# A nanobody on the helical face of a ribosome hibernation promoting factor

The nanobody covered a helical face, and the loop beside it, on a ribosome hibernation promoting factor from Planctomycetota. This surface mixed alanines and tyrosines with acidic and basic side chains.

Target sequence: MRIEVTGKHVELTDAIVEYARAKCEKLTRFYDGLMEIECVLDKAAHNEFTAEIVCDVVKHENFVVNARGPDVYACIDQAEDRMARRLRDFKEKLRDNRR

Starting nanobody: QWQLVESGGGLVQAGGSLRLSCTASGFTYRIPMMGWYRQTAGNEREWVAFIVDDGYESYADSVKGRFTISRDNAKNTVYLQMNSLKPEDTAVYYCATIALRDGNGGTGEQYWGQGTPVTVSS

In silico complex, binder last:
Amino acid sequence: MRIEVTGKHVELTDAIVEYARAKCEKLTRFYDGLMEIECVLDKAAHNEFTAEIVCDVVKHENFVVNARGPDVYACIDQAEDRMARRLRDFKEKLRDNRR
Amino acid sequence: QWQLVESGGGLVQAGGSLRLSCTASGFTYRIPMMGWYRQTAGNEREWVAFIVDDGYESYADSVKGRFTISRDNAKNTVYLQMNSLKPEDTAVYYCATIALRDGNGGTGEQYWGQGTPVTVSS
């Protein structure tokens, strides 16, 4: 499983990359079918940042979430929270549909 | 005014243990990451471990299995439990944080403590 962090209008420091990787690593705890996670960070305006997390999932279309916030760390947190819920709900649907 | 206050350093024999702590105060916003670096004379600071505010831990290979990092978010305090110490662990240990203070542009900045010396004797 691979995690990639990309910055558009944000200079990626080691700290930002490590923080994003740490949060994305936690997503594997919600679903073991993750093949790749991409976290794209961007600055839209002064004190306005965005984070997009794309999860490439075995035998399923990709999951995509977006978050916006006043700093890059808040964006990563919100995006991770949204994706975690998506993956939990997906895993529960798979279990509920088994007969 | 922000402060990073370190404690717990000192002299210890090889095989011994020490526990470092560092308390962050005076930051008006959250501290997403806290960690430890170390430095010997004439060398660059070397990353040792970091911990994220949700509890995710990461360690340099040289300390895995011997050192444990933890944090108390309520106290803004990070700890480094150092076990099975070796002479090569001798260094000045620096507490480091990533903090989101006013005027940092939304990406935060890294802040450093003054350092606490650790000496491991043979």

All structures and mutational effects described here came from computation, and none was measured in an experiment. Residues were numbered sequentially along each chain, without an antibody numbering scheme. Every mutation was in the nanobody, and each mutant was compared with its parent, the best design up to that point.

## CDR1, CDR2 and the target's tyrosines

R30I/D54K changed two charged residues. In CDR1, R30 had made a hydrogen bond to target Y19 and a salt bridge with target D77, while D54 in CDR2 had paired with target K23 and K26. The mutant was predicted to bind far more weakly and was dropped. It had no reliable pose, but a lysine facing two lysines probably added repulsion to the loss of salt bridges.

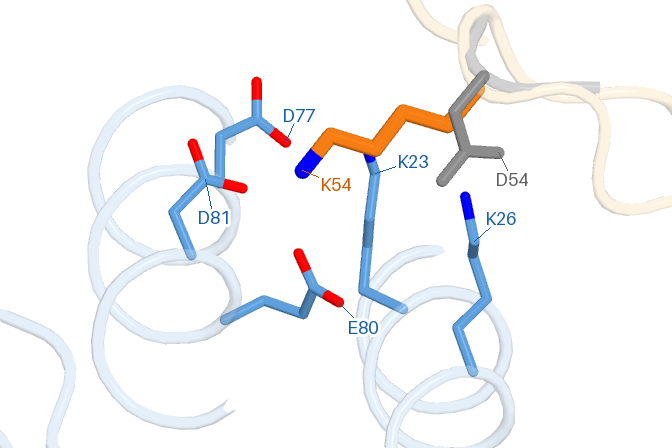
D54K overlaid on the parent's pose near target K23 and K26, with the old side chain gray, the new one orange and target residues blue. Dashes in these pictures mark polar contacts in a single prediction; the discussion ignores those that don't recur across predictions.

R30K/P32S/G108A altered R30 along with P32, which had rested against target Y19 and Y73, and G108 in CDR3, which had grazed that same Y73. Predicted binding was much weaker. The new contacts were uncertain, though serine may have supplied neither the nonpolar surface nor the stiffness of proline.

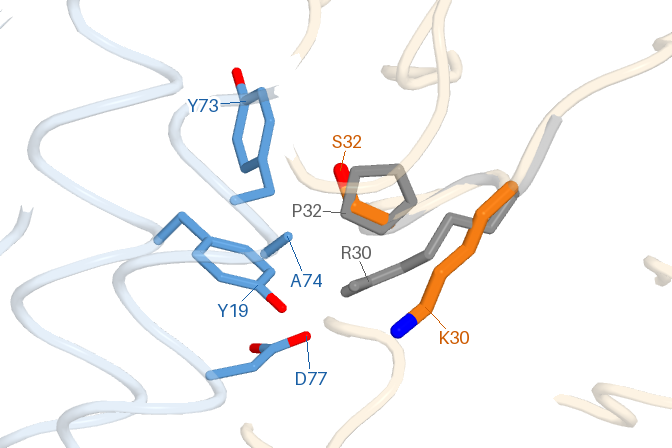
R30K and P32S on the parent's pose, with target Y19, Y73 and D77.

P32H/D53A replaced the proline and removed a CDR2 aspartate that had sat near the like charge of target D77. This mutant was predicted to bind more weakly and could not be placed with confidence. Any relief from repulsion was perhaps outweighed by fitting histidine against the tyrosines.

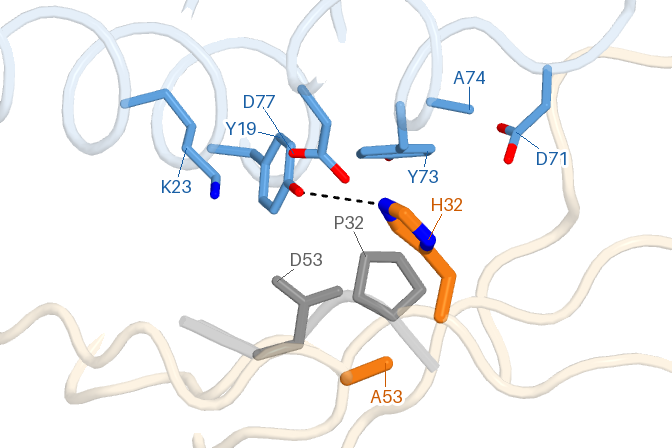
P32H and D53A beside target Y19, Y73 and D77.

P32F/G105K/G108E put an aromatic ring at the tyrosine contact and charges at two CDR3 glycines, which had brushed target N47 and Y73 respectively. Binding was computed to be weaker. With no dependable pose, crowding by the ring could not be told apart from disturbance of CDR3.

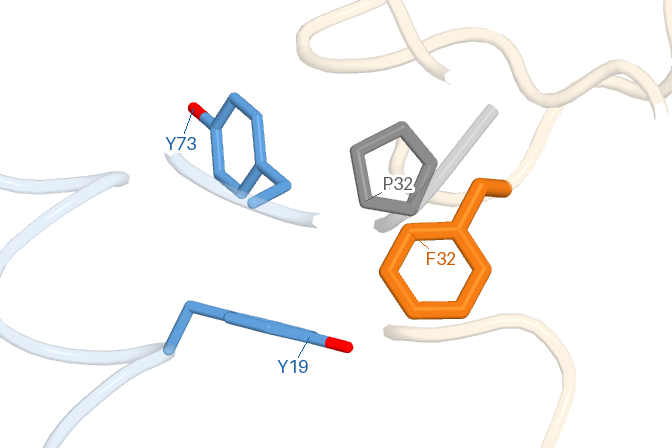
P32F with target Y19 and Y73.

P32L/M33L/T107G changed the proline, its neighbour M33, which had also lain against target Y19, and T107 in CDR3. That threonine had contacted target I16, F49 and V72, with a backbone hydrogen bond to target Y73. The prediction was weaker binding, without a clear pose. Packing may have suffered in either loop, and no single mutation could be blamed.

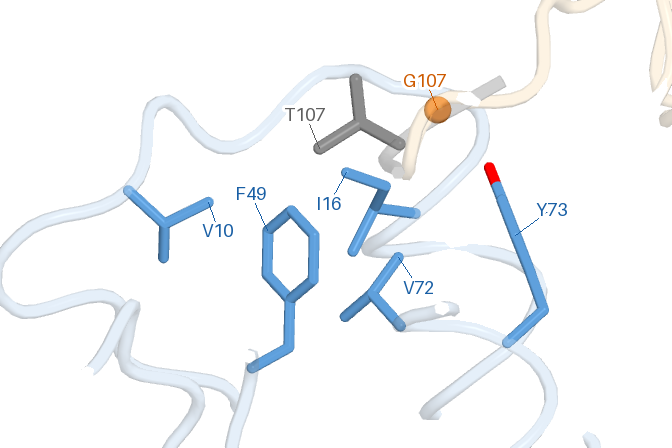
T107G among target I16, F49, V72 and Y73.

V52W/D54W/Y56L remodelled CDR2, where V52 had touched target Y19, D54 the target's lysine pair, and Y56 target A22 and E25. It was predicted to bind more weakly. Its placement was unresolved, but two tryptophans may have been too bulky this close to the helix.

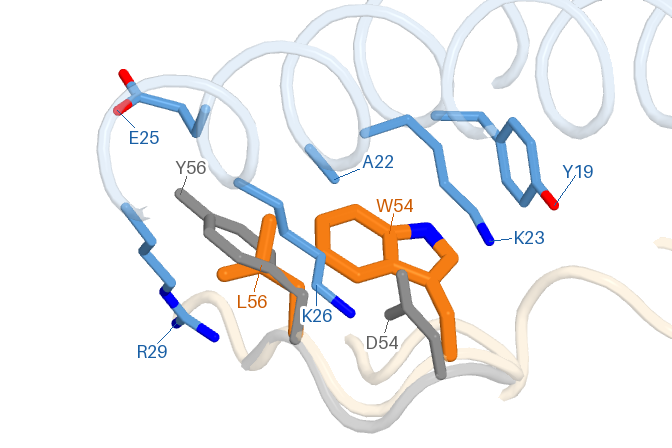
D54W and Y56L on the parent's pose, along target A22, K23, E25 and K26.

## CDR3 and the patch around target V72

D53S/L100D removed the charge near target D77 and introduced one at L100, which had leaned on target D71 and Y73. Modelled binding weakened, and no trustworthy pose emerged. An aspartate here would probably give up nonpolar contact with the tyrosine while repelling target D71.

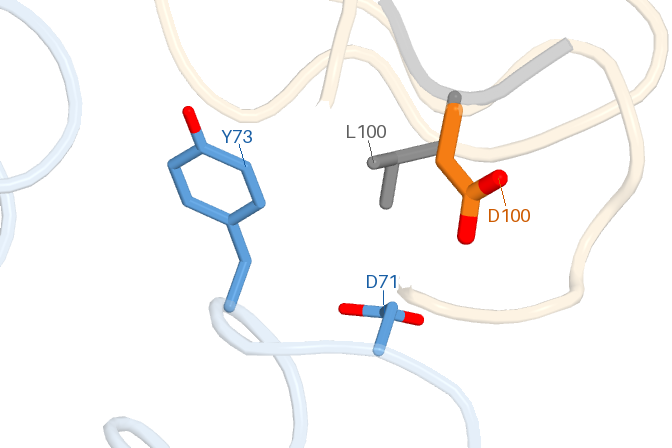
L100D on the parent's pose, next to target D71 and Y73.

P32I/G105I/T107W enlarged the residues that had met the target's tyrosines, its N47 and its nonpolar I16, F49 and V72 patch, respectively. The mutant was expected to bind more weakly. Its contacts could not be established, although the added bulk may have fitted poorly.

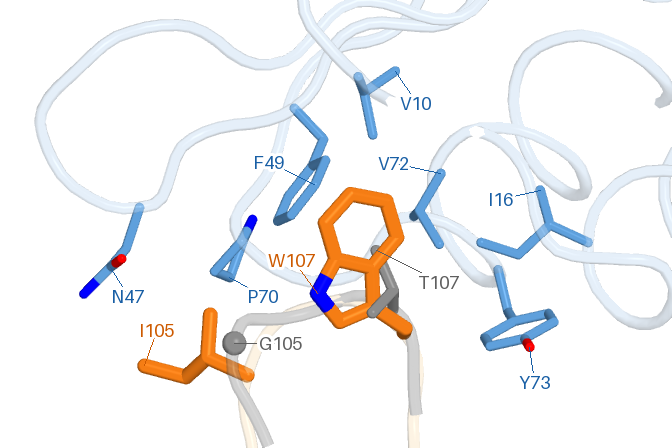
T107W and G105I with target I16, N47, F49 and V72.

D54A/T107M removed the aspartate paired with target K23 and K26 and lengthened the side chain on the nonpolar patch. Predicted binding was about the same, so the parent was kept. A54 only grazed target K23, and L100 lost its packing against target D71. M107 retained the threonine's contacts and also reached target V10. Either the extra packing offset the lost salt bridges, or neither mattered much.

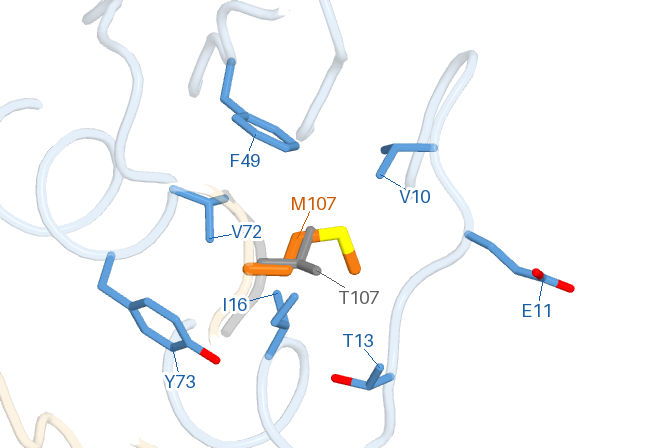
T107M amid target V10, I16, F49 and V72.

R30A/P32F/G106H altered the CDR1 contacts with target Y19, Y73 and D77, together with G106, whose backbone had hydrogen-bonded to that of target V72. Weaker binding was predicted, with no settled pose. Glycine lets backbones approach closely, so histidine may have interfered, though the CDR1 mutations could equally have been responsible.

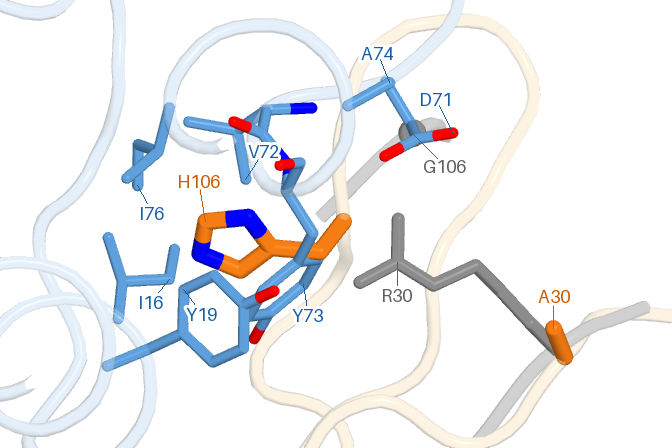
R30A and G106H on the parent's pose, near target Y19, V72 and Y73.

V52N/L100I/G105Y/G106I changed the valine on target Y19 and the CDR3 residues that had touched target N47, D71, V72 and Y73. This combination was predicted to bind far more weakly. No firm pose was available, but asparagine may have packed poorly, and branched side chains may have distorted CDR3.

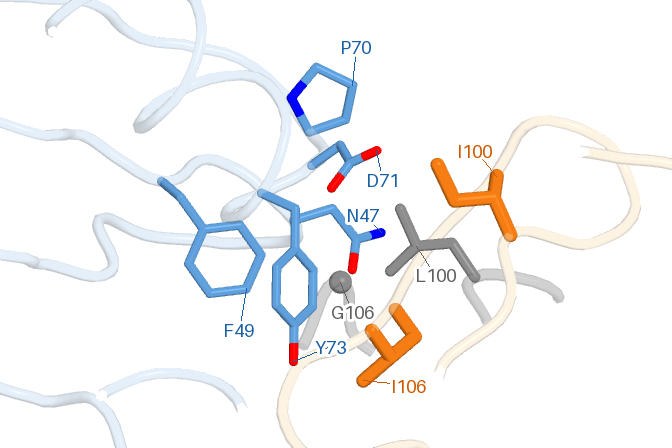
G106I and L100I beside target F49, P70, D71 and Y73.

P32D/D54N/L100V placed a charge at the tyrosine contact, neutralized the partner of target K23 and K26, and shortened the leucine on target D71 and Y73. Computed binding was weaker and the geometry uncertain. Less nonpolar cover for target Y73 was one plausible cause.

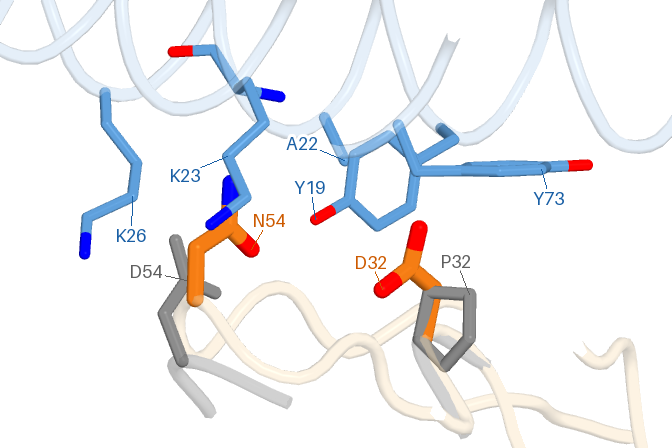
P32D and D54N on the parent's pose, with target Y19, K23, K26 and Y73.

## The helix around target A22 and the neighbouring loop

F50I/D53N/Y56W, still made from the starting design, changed three CDR2 residues. F50 had lain on target E18, D53 near target D77, and Y56 on target A22 and E25. The mutant was predicted to bind more tightly and became the parent.

I50 contacted target E18 and A22, while W56 spread over target A22, K26 and R29 and hydrogen-bonded to the A22 backbone. N53 only brushed target Y19 and D77. The nanobody's framework residues Y37 and W47 now met target E18, Y37 with a hydrogen bond. Meanwhile R30 lost its bonds to target Y19 and D77, and T107 its packing on target V72. Reduced repulsion and broader contact with the helix could both have contributed.

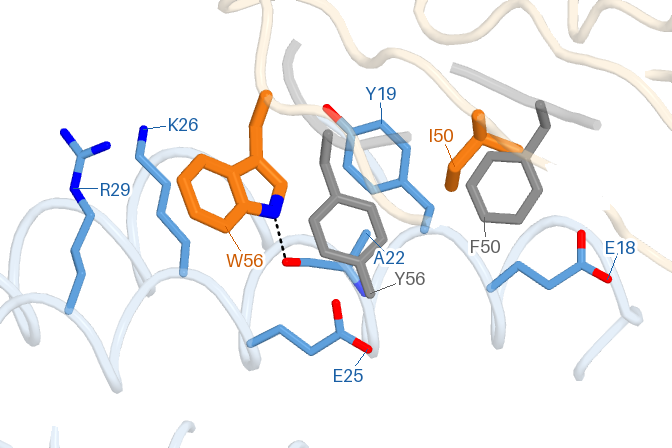
Y56W and F50I along target E18, A22, K26 and R29.

In this new parent, M33T/I50L/G105A changed the methionine on target A15 and Y19, the isoleucine on target E18 and A22, and a glycine skimming target N47 and F49. Binding was predicted to be much weaker. No reliable pose explained why such modest substitutions cost so much, though threonine may have lacked methionine's reach.

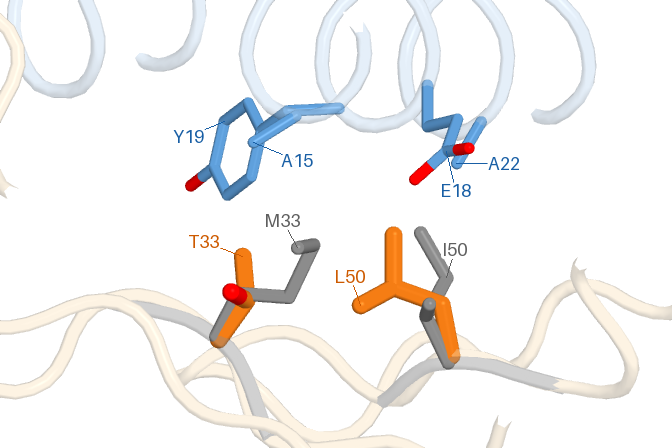
I50L and M33T on the parent's pose, against target A15, E18, Y19 and A22.

D54S/G106D/G108D removed an aspartate that had paired with the target's lysines but also lay near target E80. It added aspartates at the glycines touching target V72 and Y73. The mutant was predicted to bind far more weakly and had no convincing placement. Burying charges where CDR3 ran close to the target was a likely penalty.

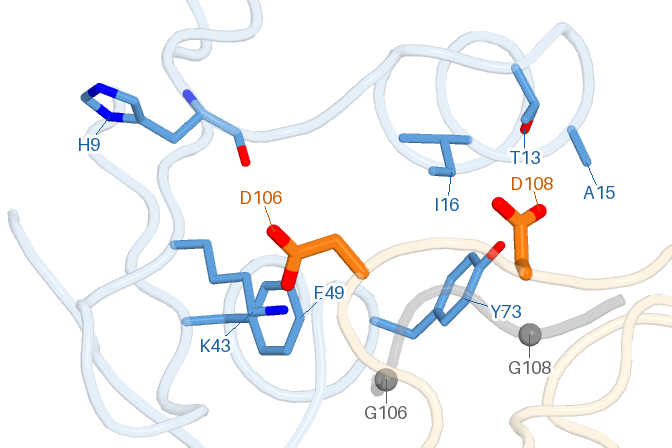
G106D and G108D on the parent's pose, near target I16, F49 and Y73.

P32L/D54N/L100P/G106L altered two residues that had rested on target Y73, P32 and L100, plus the partners of the target's lysines and V72 backbone. Much weaker binding was computed. The contacts remained unknown, but gaining a proline and losing a glycine could have reshaped CDR3.

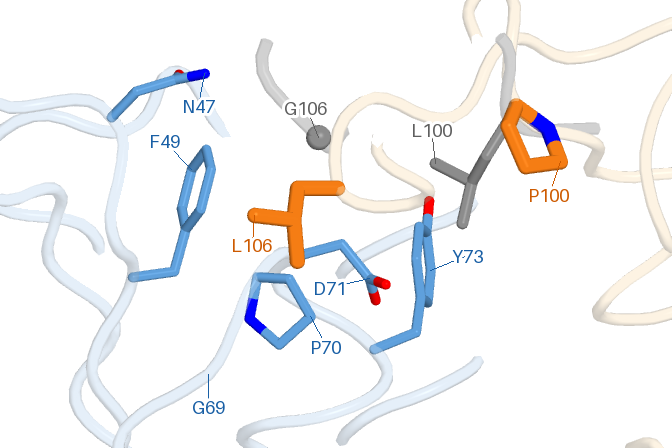
G106L and L100P on the parent's pose, by target F49, P70, D71 and Y73.

P32W/V52H put rings where proline had touched target Y73 and valine had touched target Y19. The pair was predicted to bind far more weakly. No pose was secure, but the rings may have crowded the tyrosines.

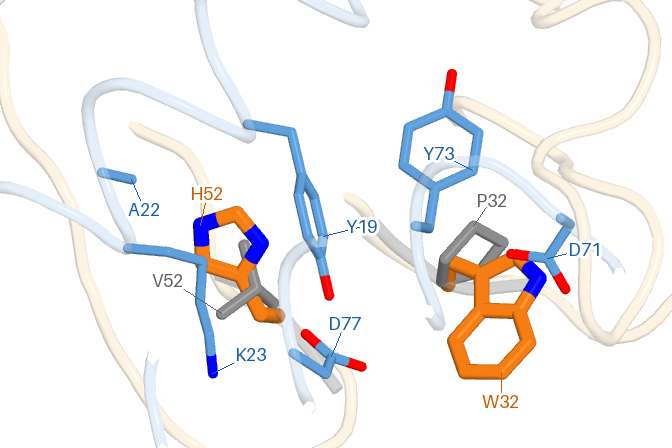
V52H and P32W on the parent's pose, with target Y19, K23 and Y73.

## The helix from target D14 to R29, and the nonpolar patch

V52L/W56Y/E109D/Q110R changed the valine on target Y19 and the tryptophan on target A22, K26 and R29. In CDR3, E109 had made no steady contact, and Q110 had only grazed target A15. Tighter binding was predicted, and all four mutations were carried forward.

L52 reached target Y19, A22 and K23, while Y56 kept contact with target K26 and R29. D109 lightly touched target A15 and Y73. R110 formed a salt bridge with target E18, lay against target A15 and hydrogen-bonded to the backbone of target D14. Elsewhere, R30 gained contacts with target A74 and D77, and P32 with target Y19. Packing was lost between M33 and target A15, and from W47 and I50 to target E18. The arginine's complementary charge and the leucine's longer reach were plausible contributors, but neither was tested alone.

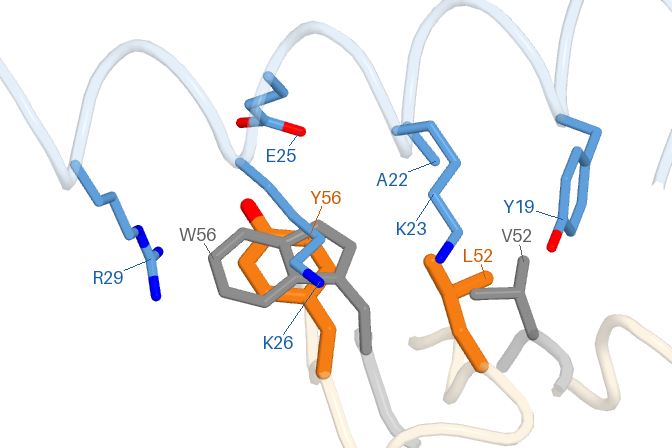
W56Y and V52L beside target Y19, A22, K23, K26 and R29.

I50F/T107G restored phenylalanine where isoleucine by now only skimmed target E18 and A22. It also removed the threonine that had contacted target I16 and F49 and made a backbone hydrogen bond to target Y73. This mutant was predicted to bind more tightly and replaced the parent.

F50 lay on target A22 and E25, M33 gained target A22, and Y56 packed against and hydrogen-bonded to target E25. G107 merely brushed target D71 and Y73, while R30 lost its salt bridges to target D71 and D77 and its contact with target A74. A closer fit along the helix may have outweighed these losses. T107G had also appeared in a mutant with weaker predicted binding, so its own effect remained unclear.

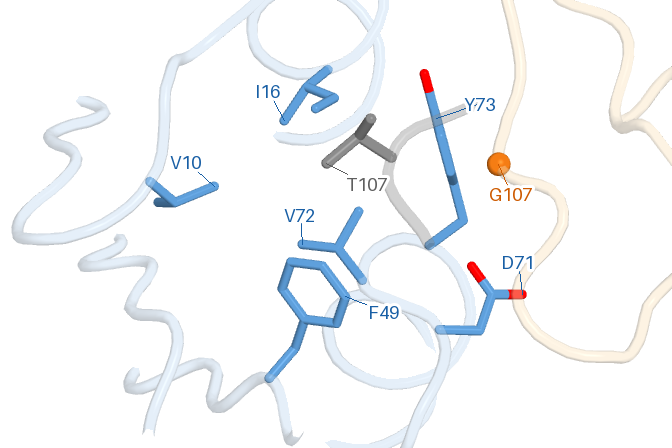
T107G with target I16, F49, D71 and Y73.

## The interface as a whole

The I50F/T107G mutant was the best design overall and was predicted to bind far more tightly than the starting nanobody, with moderate confidence in its modelled interface. Positions 50 and 56 had returned to their starting residues, leaving V52L/D53N/T107G/E109D/Q110R as the net change.

Final nanobody: QWQLVESGGGLVQAGGSLRLSCTASGFTYRIPMMGWYRQTAGNEREWVAFILNDGYESYADSVKGRFTISRDNAKNTVYLQMNSLKPEDTAVYYCATIALRDGNGGGGDRYWGQGTPVTVSS

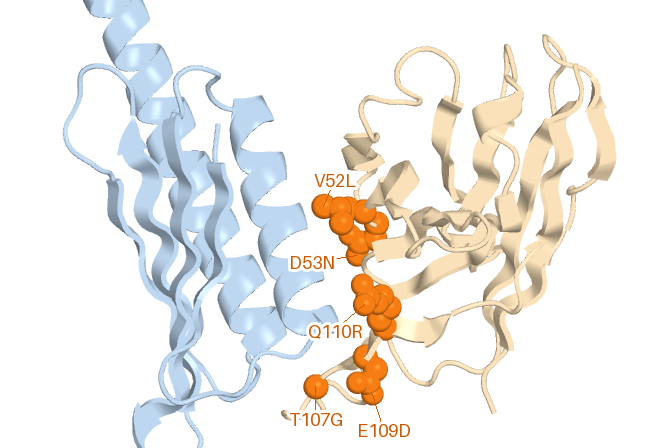
The whole final complex, with the target pale blue, the nanobody pale orange and side chains that differ from the start as orange spheres.

The predictions favored nonpolar cover over the target's alanines and tyrosines. P32, M33 and I98 surrounded target Y19, with I98 also reaching target A15. M33 and F50 covered target A22, and L100 lay on target Y73. At position 52, the favored designs carried a medium aliphatic side chain, valine or leucine.

Around that core, they favored polar partners for the helix's charges: R110 and Y37 for target E18, Y56 and S58 for target E25, and D54 for target K26, although D54A was tolerated alongside T107M. They also favored designs with an aromatic ring at position 56, along target K26 and R29, and a neutral residue at position 53.

Every mutant that replaced P32, M33, L100, G105, G106 or G108 was predicted to bind more weakly, although each carried several mutations. With that caution, the predictions argued against crowding the target's tyrosines, facing its lysines with positive charge, or adding bulk or charge to those CDR3 glycines.